Biochemist: The target is a Velvet domain-containing protein from Podosporaceae.

Target sequence: MSSSRSSRREVQNVVVQVQPPANVSTNSTIYPAITVRASTRWSSSVAYLSAMATLYNSNGDVEYALQGNLNQSPLEIQENAGSGSSSRGIAAYFSFDDLSVSTPGTFYIHISVMGWSQDQSSCEVIGQVTTNYFGVY

Starting minibinder: MKLEDFLRARGYDVTVKEKDGYTYVILRDKDGNPVLTLKKKKGSNIIHIKDNSVSLNLVALVFALAIQ

In silico complex, binder last:
Amino acid sequence: MSSSRSSRREVQNVVVQVQPPANVSTNSTIYPAITVRASTRWSSSVAYLSAMATLYNSNGDVEYALQGNLNQSPLEIQENAGSGSSSRGIAAYFSFDDLSVSTPGTFYIHISVMGWSQDQSSCEVIGQVTTNYFGVY
Amino acid sequence: MKLEDFLRARGYDVTVKEKDGYTYVILRDKDGNPVLTLKKKKGSNIIHIKDNSVSLNLVALVFALAIQ
Repeated sequence: MSSSRSSRREVQNVVVQVQPPANVSTNSTIYPAITVRASTRWSSSVAYLSAMATLYNSNGDVEYALQGNLNQSPLEIQENAGSGSSSRGIAAYFSFDDLSVSTPGTFYIHISVMGWSQDQSSCEVIGQVTTNYFGVY
Repeated sequence: MKLEDFLRARGYDVTVKEKDGYTYVILRDKDGNPVLTLKKKKGSNIIHIKDNSVSLNLVALVFALAIQ
């Protein structure tokens, strides 16, 4: 019943590489920037990737105090990476470099990595991950 | 506050429907025009989108409702 941090067992393809600091001031930019790595494959249905950030409080409820760009394009994509020698394998890196929280509390950020069709008529949830809890003062 | 209430406070009308194993989330502006429509089958990781004319931040929040 104890805590398990192994979201990796279900979704190992998305990890938080840079966690938020343990504490940040209200309305101050979260630094260092939260950074996420996604390991996936190009498929015929996916033309580009994005990552979406959502703030949650300690009760697990969505919070609306997250400011900045909640939807990020990849900062970098490394082709032929992640899963060995696959020519379709990629590693995508996302940086949330302008986030801040407008109210005090204890929060975590949930990040979904999405693969979009070229015409944006569909997207696939490639993976999801949460940050560590952090305090806002 | 629930996401639906947050969106309504911002002048959007949100309809969530369940039909034939699909969840539909329809966001309408104050004039009743669809500005985001999501459709997702239970158990699928594919989200179908139409009528998307809102900000990317708002899309992220509405996706939180649909991904649940």

Structural biologist: All structures and binding outcomes here are computed predictions, not assay measurements.

Biochemist: Would you expect N57F with A60G in the binder to destabilise the complex?

Structural biologist: Yes, it is likely destabilised. Both sit in binder helix 2. N57 hydrogen-bonds to the backbone of target G68 and L70; phenylalanine still touches L70 but cannot make those bonds. A60 rests on target M52, which glycine only grazes, and glycine also tends to weaken helices.

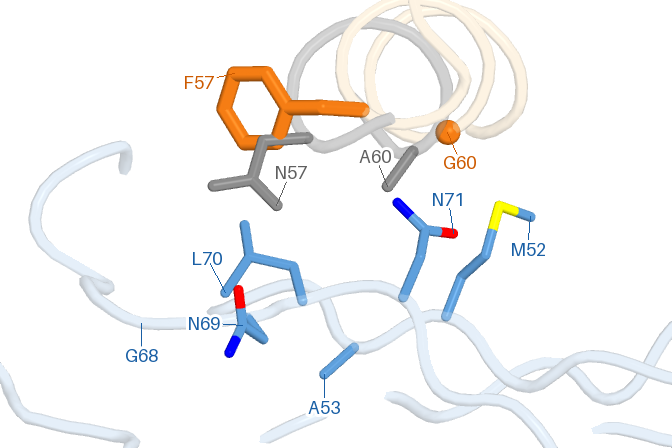
N57F and A60G near target M52, G68 and L70, with old side chains gray, new ones orange and target residues blue. Only one of the repeated predictions is pictured each time, with dashes for its possible hydrogen bonds; the text follows the consensus of the predictions, so the two can differ.

Biochemist: I only have budget for mutants that improve binding. Does N57F alone qualify?

Structural biologist: It doesn't; predicted binding goes down. The ring keeps contact with target L70, but the hydrogen bonds are again lost. That exposed target backbone apparently needs a polar partner more than extra hydrophobic bulk.

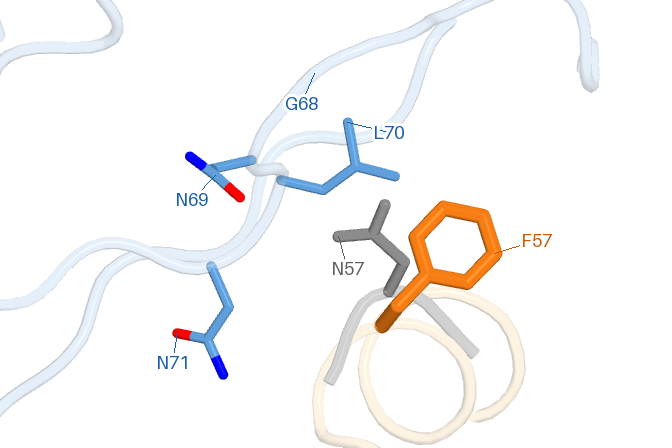
N57F beside target G68, N69, L70 and N71.

Biochemist: What happens to binding if we go with L3A and I67L?

Structural biologist: It is predicted to improve, making this the current lead. In helix 1, L3 lies against target Y64, whereas alanine touches target V62 and bonds to it backbone to backbone. Binder M1 and K2 also gain contacts nearby. In helix 2, L67 gives up I67's contact with target V125. The smaller residue 3 may let the N-terminus settle closer, but neither substitution is isolated.

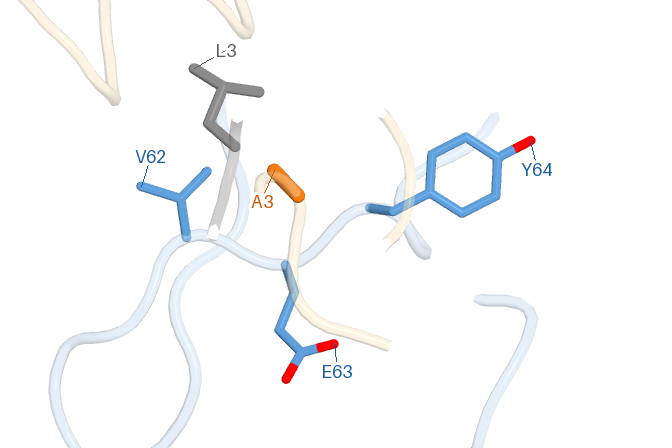
L3A beside target V62, E63 and Y64.

Biochemist: Would you expect I46W with I47H to destabilise the complex?

Structural biologist: Yes, the predicted loss is large, and the binder can no longer be placed reliably. In binder strand 4, I46 rests against target E124, while I47 touches target C123 and pairs with its backbone. A bulky indole and a polar imidazole may disrupt that strand pairing, though there is no trustworthy geometry to check.

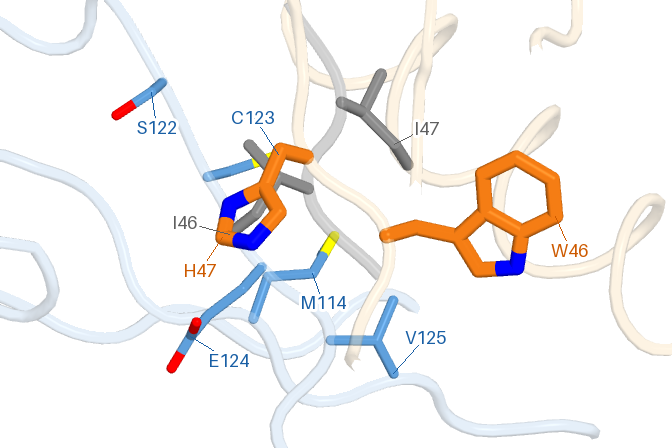
I46W and I47H near target C123, E124 and V125.

Biochemist: Do K2E and A3Q earn a place in my budget?

Structural biologist: They don't; predicted binding drops sharply. Binder K2 lies against target D61, while glutamate only brushes target Y64. Q3 hydrogen-bonds to Y64 but loses alanine's backbone bond to target V62, and binder M1 loses its backbone bonds too. Repulsion from the acidic D61 and E63 of the target could contribute, as could the larger residue 3.

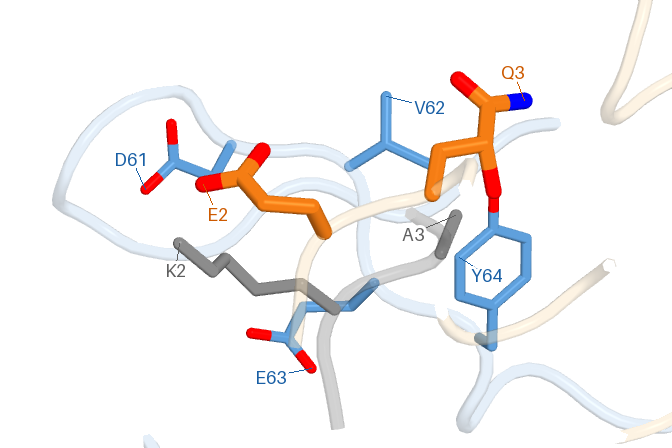
K2E and A3Q near target D61, V62, E63 and Y64.

Biochemist: What happens with I49V?

Structural biologist: Predicted binding improves, and this becomes the current lead. Both side chains, in strand 4, touch target W116, and the backbone bond to target S121 persists. Binder F63 regains contact with W116, while I47 shifts from target C123 toward V125. Valine suits a strand, and being shorter may let its neighbours fit better.

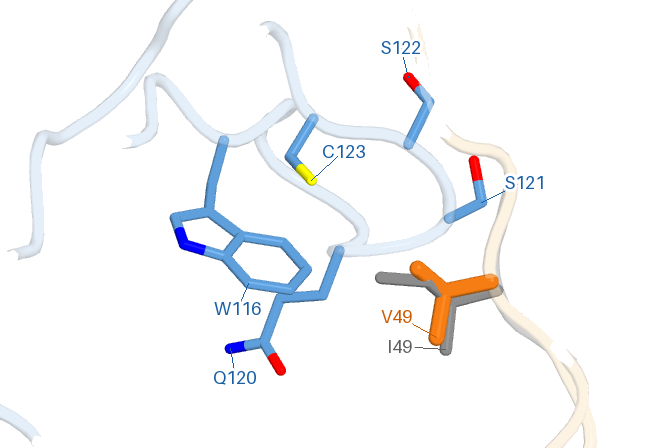
I49V beside target W116, S121 and C123.

Biochemist: Would you expect F6I with N57S to destabilise the complex?

Structural biologist: Yes, it is likely much less stable. Isoleucine in helix 1 keeps F6's contact with target Y64 and adds E63. Serine bonds to Y64 instead of the target backbone at G68 and L70, and the binder's N-terminal contacts fall away. This fits a need for asparagine at 57, though F6I may share the blame.

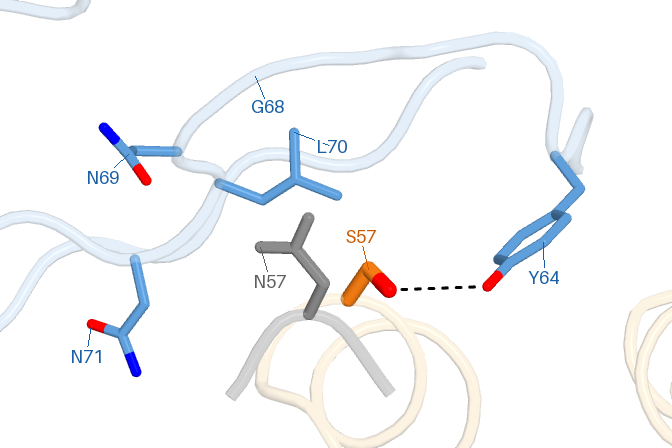
N57S near target Y64, G68 and L70.

Biochemist: Does M1L qualify as an improvement?

Structural biologist: It doesn't; predicted binding is flat. Binder M1 leans on target Y64, and leucine finds no lasting partner, so that terminal contact seems dispensable.

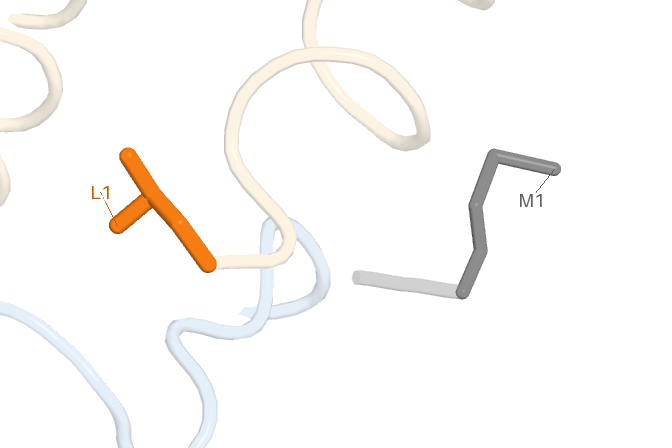
M1L, with the old binder overlaid on the new pose and no target residue close enough to draw.

Biochemist: What if we go with A60V and L61R?

Structural biologist: Binding is predicted to improve, so both join the current lead. In helix 2, valine keeps alanine's contacts with target M52 and L70 and reaches N71. L61 only skims the target, whereas arginine lies along target Y64 and hydrogen-bonds to the L66 backbone. Fuller packing and longer reach could each help, despite lost contacts at binder positions 1 to 3.

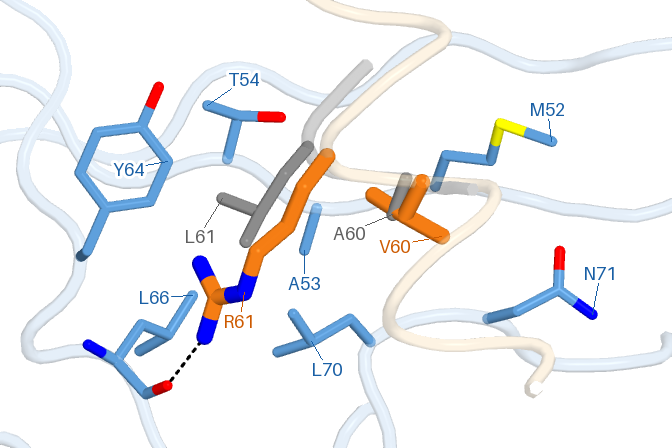
A60V and L61R near target M52, Y64, L66, L70 and N71.

Biochemist: Would you expect L56D with F63M to destabilise the complex?

Structural biologist: No, it is likely stabilised, and this is now the current lead. Aspartate sits against target N71, which L56 hardly reaches, and it suits the start of a helix. Methionine keeps F63's contacts with target M52 and W116 but loses M114 and C123. Its flexibility may ease the fit, although the contacts don't reveal which substitution helps.

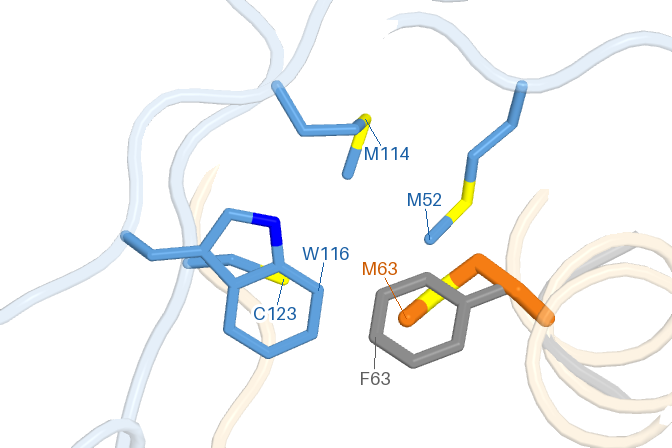
F63M beside target M52, M114, W116 and C123.

Biochemist: Is R61Q worth my budget?

Structural biologist: No; computed binding is flat. Glutamine keeps the contact with target Y64 but loses L70 and the bond to the L66 backbone. Arginine's charge and hydrogen bond therefore look optional, and it stays only because nothing is gained.

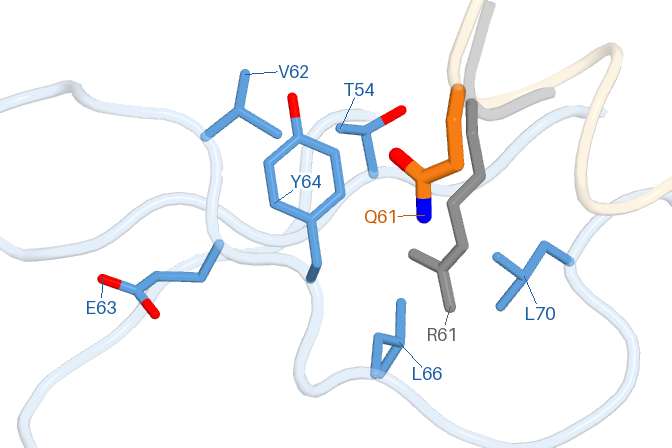
R61Q near target Y64, L66 and L70.

Biochemist: What happens with F6Y and D56H?

Structural biologist: Predicted binding gets much weaker. Tyrosine touches target Y64 just as F6 does, but histidine leaves target N71 for W116 and Q120. Binder V49 loses W116, and N57 loses its bond to target G68. I suspect the histidine ring disturbs the central interface, though it isn't tested alone.

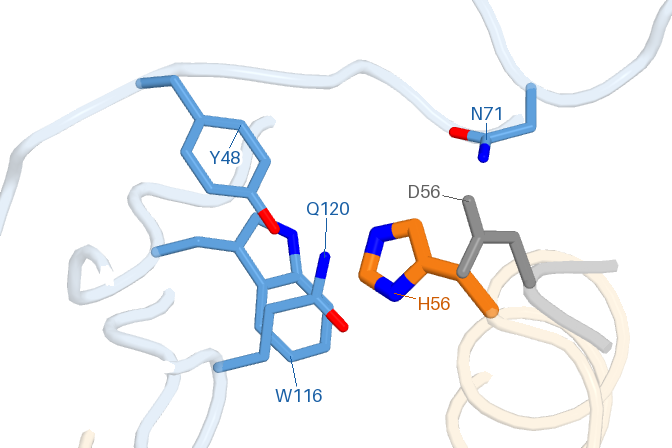
D56H near target N71, W116 and Q120, with the old binder overlaid on the new pose.

Biochemist: Would you expect F6Y with R61Q to destabilise the complex?

Structural biologist: No, stability likely stays about the same. Both new side chains touch target Y64, while glutamine again gives up L66 and L70. As R61Q alone is neutral, the added hydroxyl at 6 looks harmless, which strengthens my suspicion of D56H.

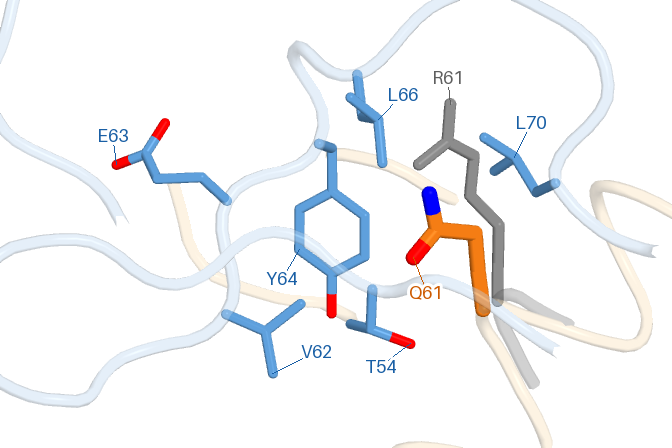
R61Q beside target Y64, L66 and L70.

Biochemist: Does F6Y with D51R qualify?

Structural biologist: It doesn't; predicted binding is level. Y6 stays on target Y64. D51, in a binder loop, has no regular target contact, and arginine only brushes target Q120, so the charge reversal is probably too peripheral to matter.

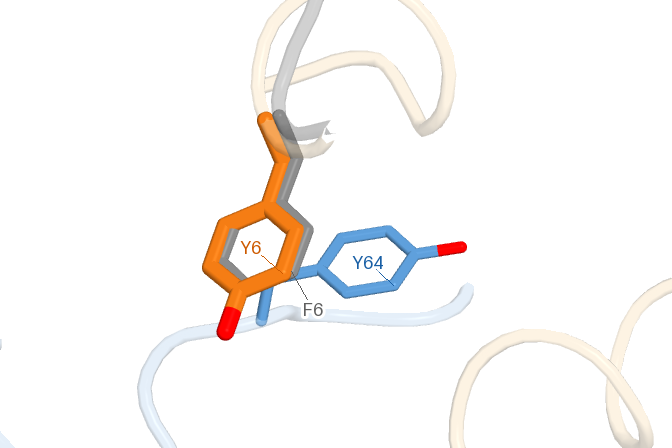
F6Y beside target Y64.

Biochemist: What happens with F6Y and V59M?

Structural biologist: Nothing really; modelled binding is roughly unchanged. Y6 again keeps target Y64. V59 in helix 2 only grazes target M52, while methionine settles against both M52 and W116. The contacts don't explain why that extra packing brings no gain.

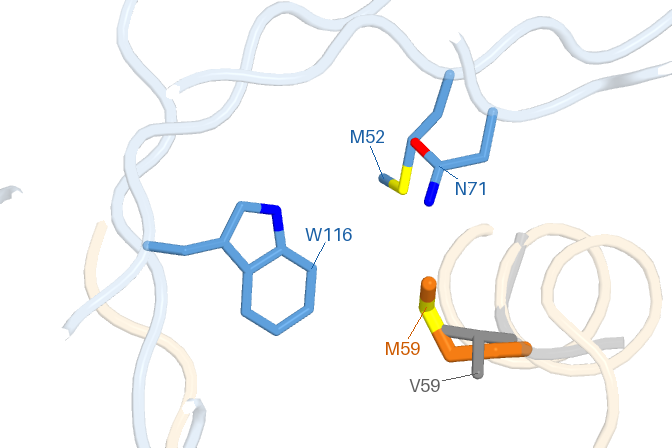
V59M near target M52, N71 and W116.

Biochemist: Would you expect D56E with A64S to destabilise the complex?

Structural biologist: No, stability is likely unchanged. Glutamate keeps the charge but touches target N71 more lightly than aspartate. At binder position 64 in helix 2, a faint contact with target T54 gives way to one with V62. Both changes seem too marginal to register.

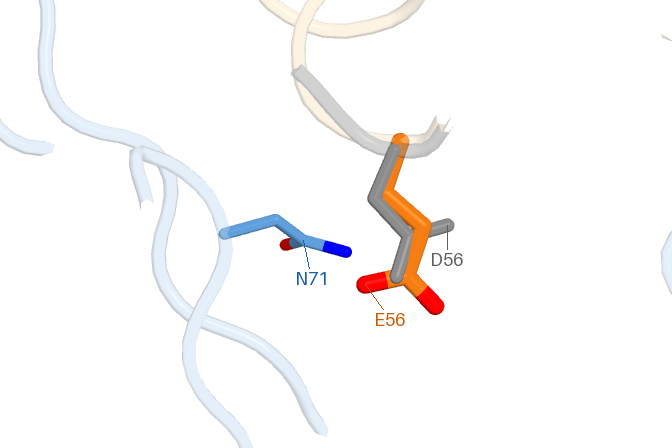
D56E beside target N71.

Biochemist: Should I spend my budget on F6M with D56P?

Structural biologist: No; predicted binding goes down. Methionine still touches target Y64 but lacks an aromatic ring, and proline largely loses target N71. Poorer packing at 6 or a constrained backbone next to binder N57 could be responsible.

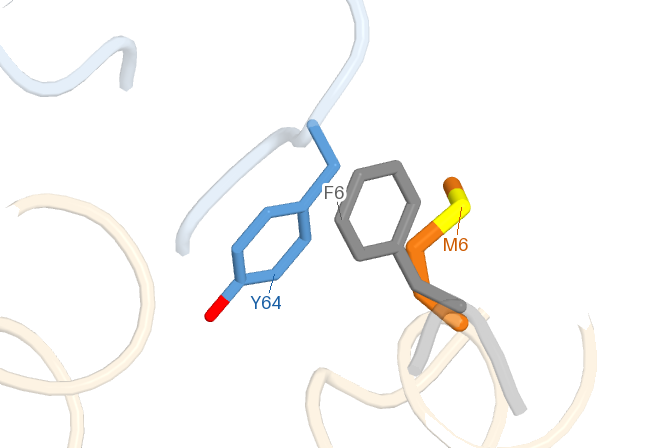
F6M beside target Y64.

Biochemist: What happens with I47V and D56A?

Structural biologist: Predicted binding is roughly unchanged, so the current lead stands. Valine preserves both the side-chain contact and the backbone pairing with target C123, and alanine still touches target N71. Position 56 apparently doesn't require a negative charge.

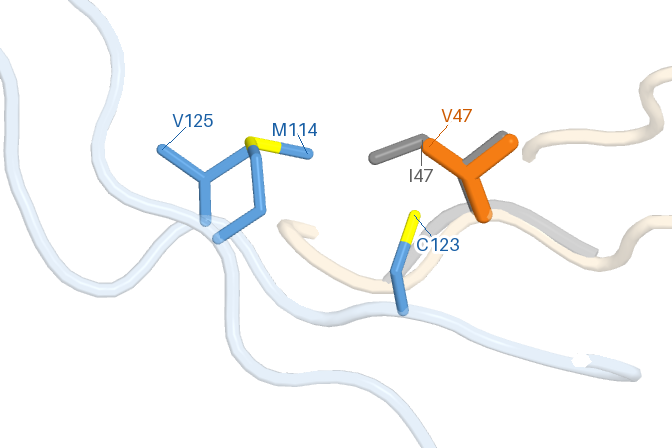
I47V near target M114, C123 and V125.

Biochemist: Which design is best overall?

Structural biologist: The one carrying L3A, I49V, L56D, A60V, L61R, F63M and I67L. It has a confidently modelled interface and is predicted to bind far better than the start.

Its sequence is: MKAEDFLRARGYDVTVKEKDGYTYVILRDKDGNPVLTLKKKKGSNIIHVKDNSVSDNLVVRVMALALQ

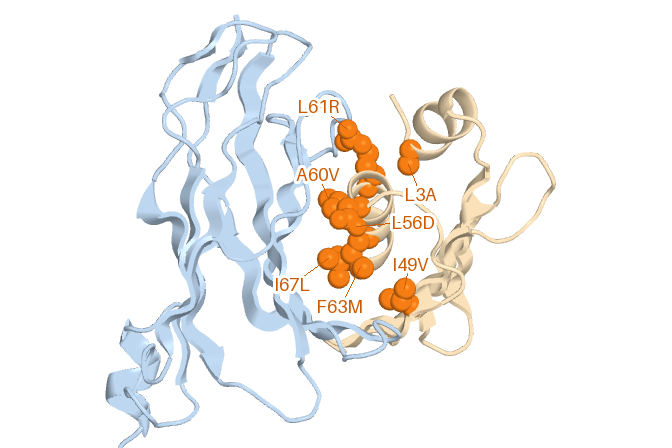
The final complex, with the target pale blue, the binder pale orange and side chains that differ from the start as orange spheres.

Biochemist: So what does this target want from a binder?

Structural biologist: The predictions favor a strand and a helix working together. Binder N45, I47 and V49 pair with the target backbone at V125, C123 and S121, with I46 against target E124. Branched hydrophobic side chains suit this strand: isoleucine or valine at 47, and valine at 49.

On helix 2, they favor asparagine at 57, bonding to the target backbone at G68 and L70, with valine at 60 and methionine at 63 covering target M52, L70 and W116. Arginine or glutamine at 61 and phenylalanine or tyrosine at 6 flank target Y64. Position 56, beside target N71, tolerates aspartate, glutamate or alanine.

They disfavor replacing N57. Judging only from paired substitutions, I would also avoid bulky rings at 46 and 47, histidine or proline at 56, glycine at 60, non-aromatic residues at 6, and K2E with A3Q. Extra contacts alone don't guarantee better predicted binding.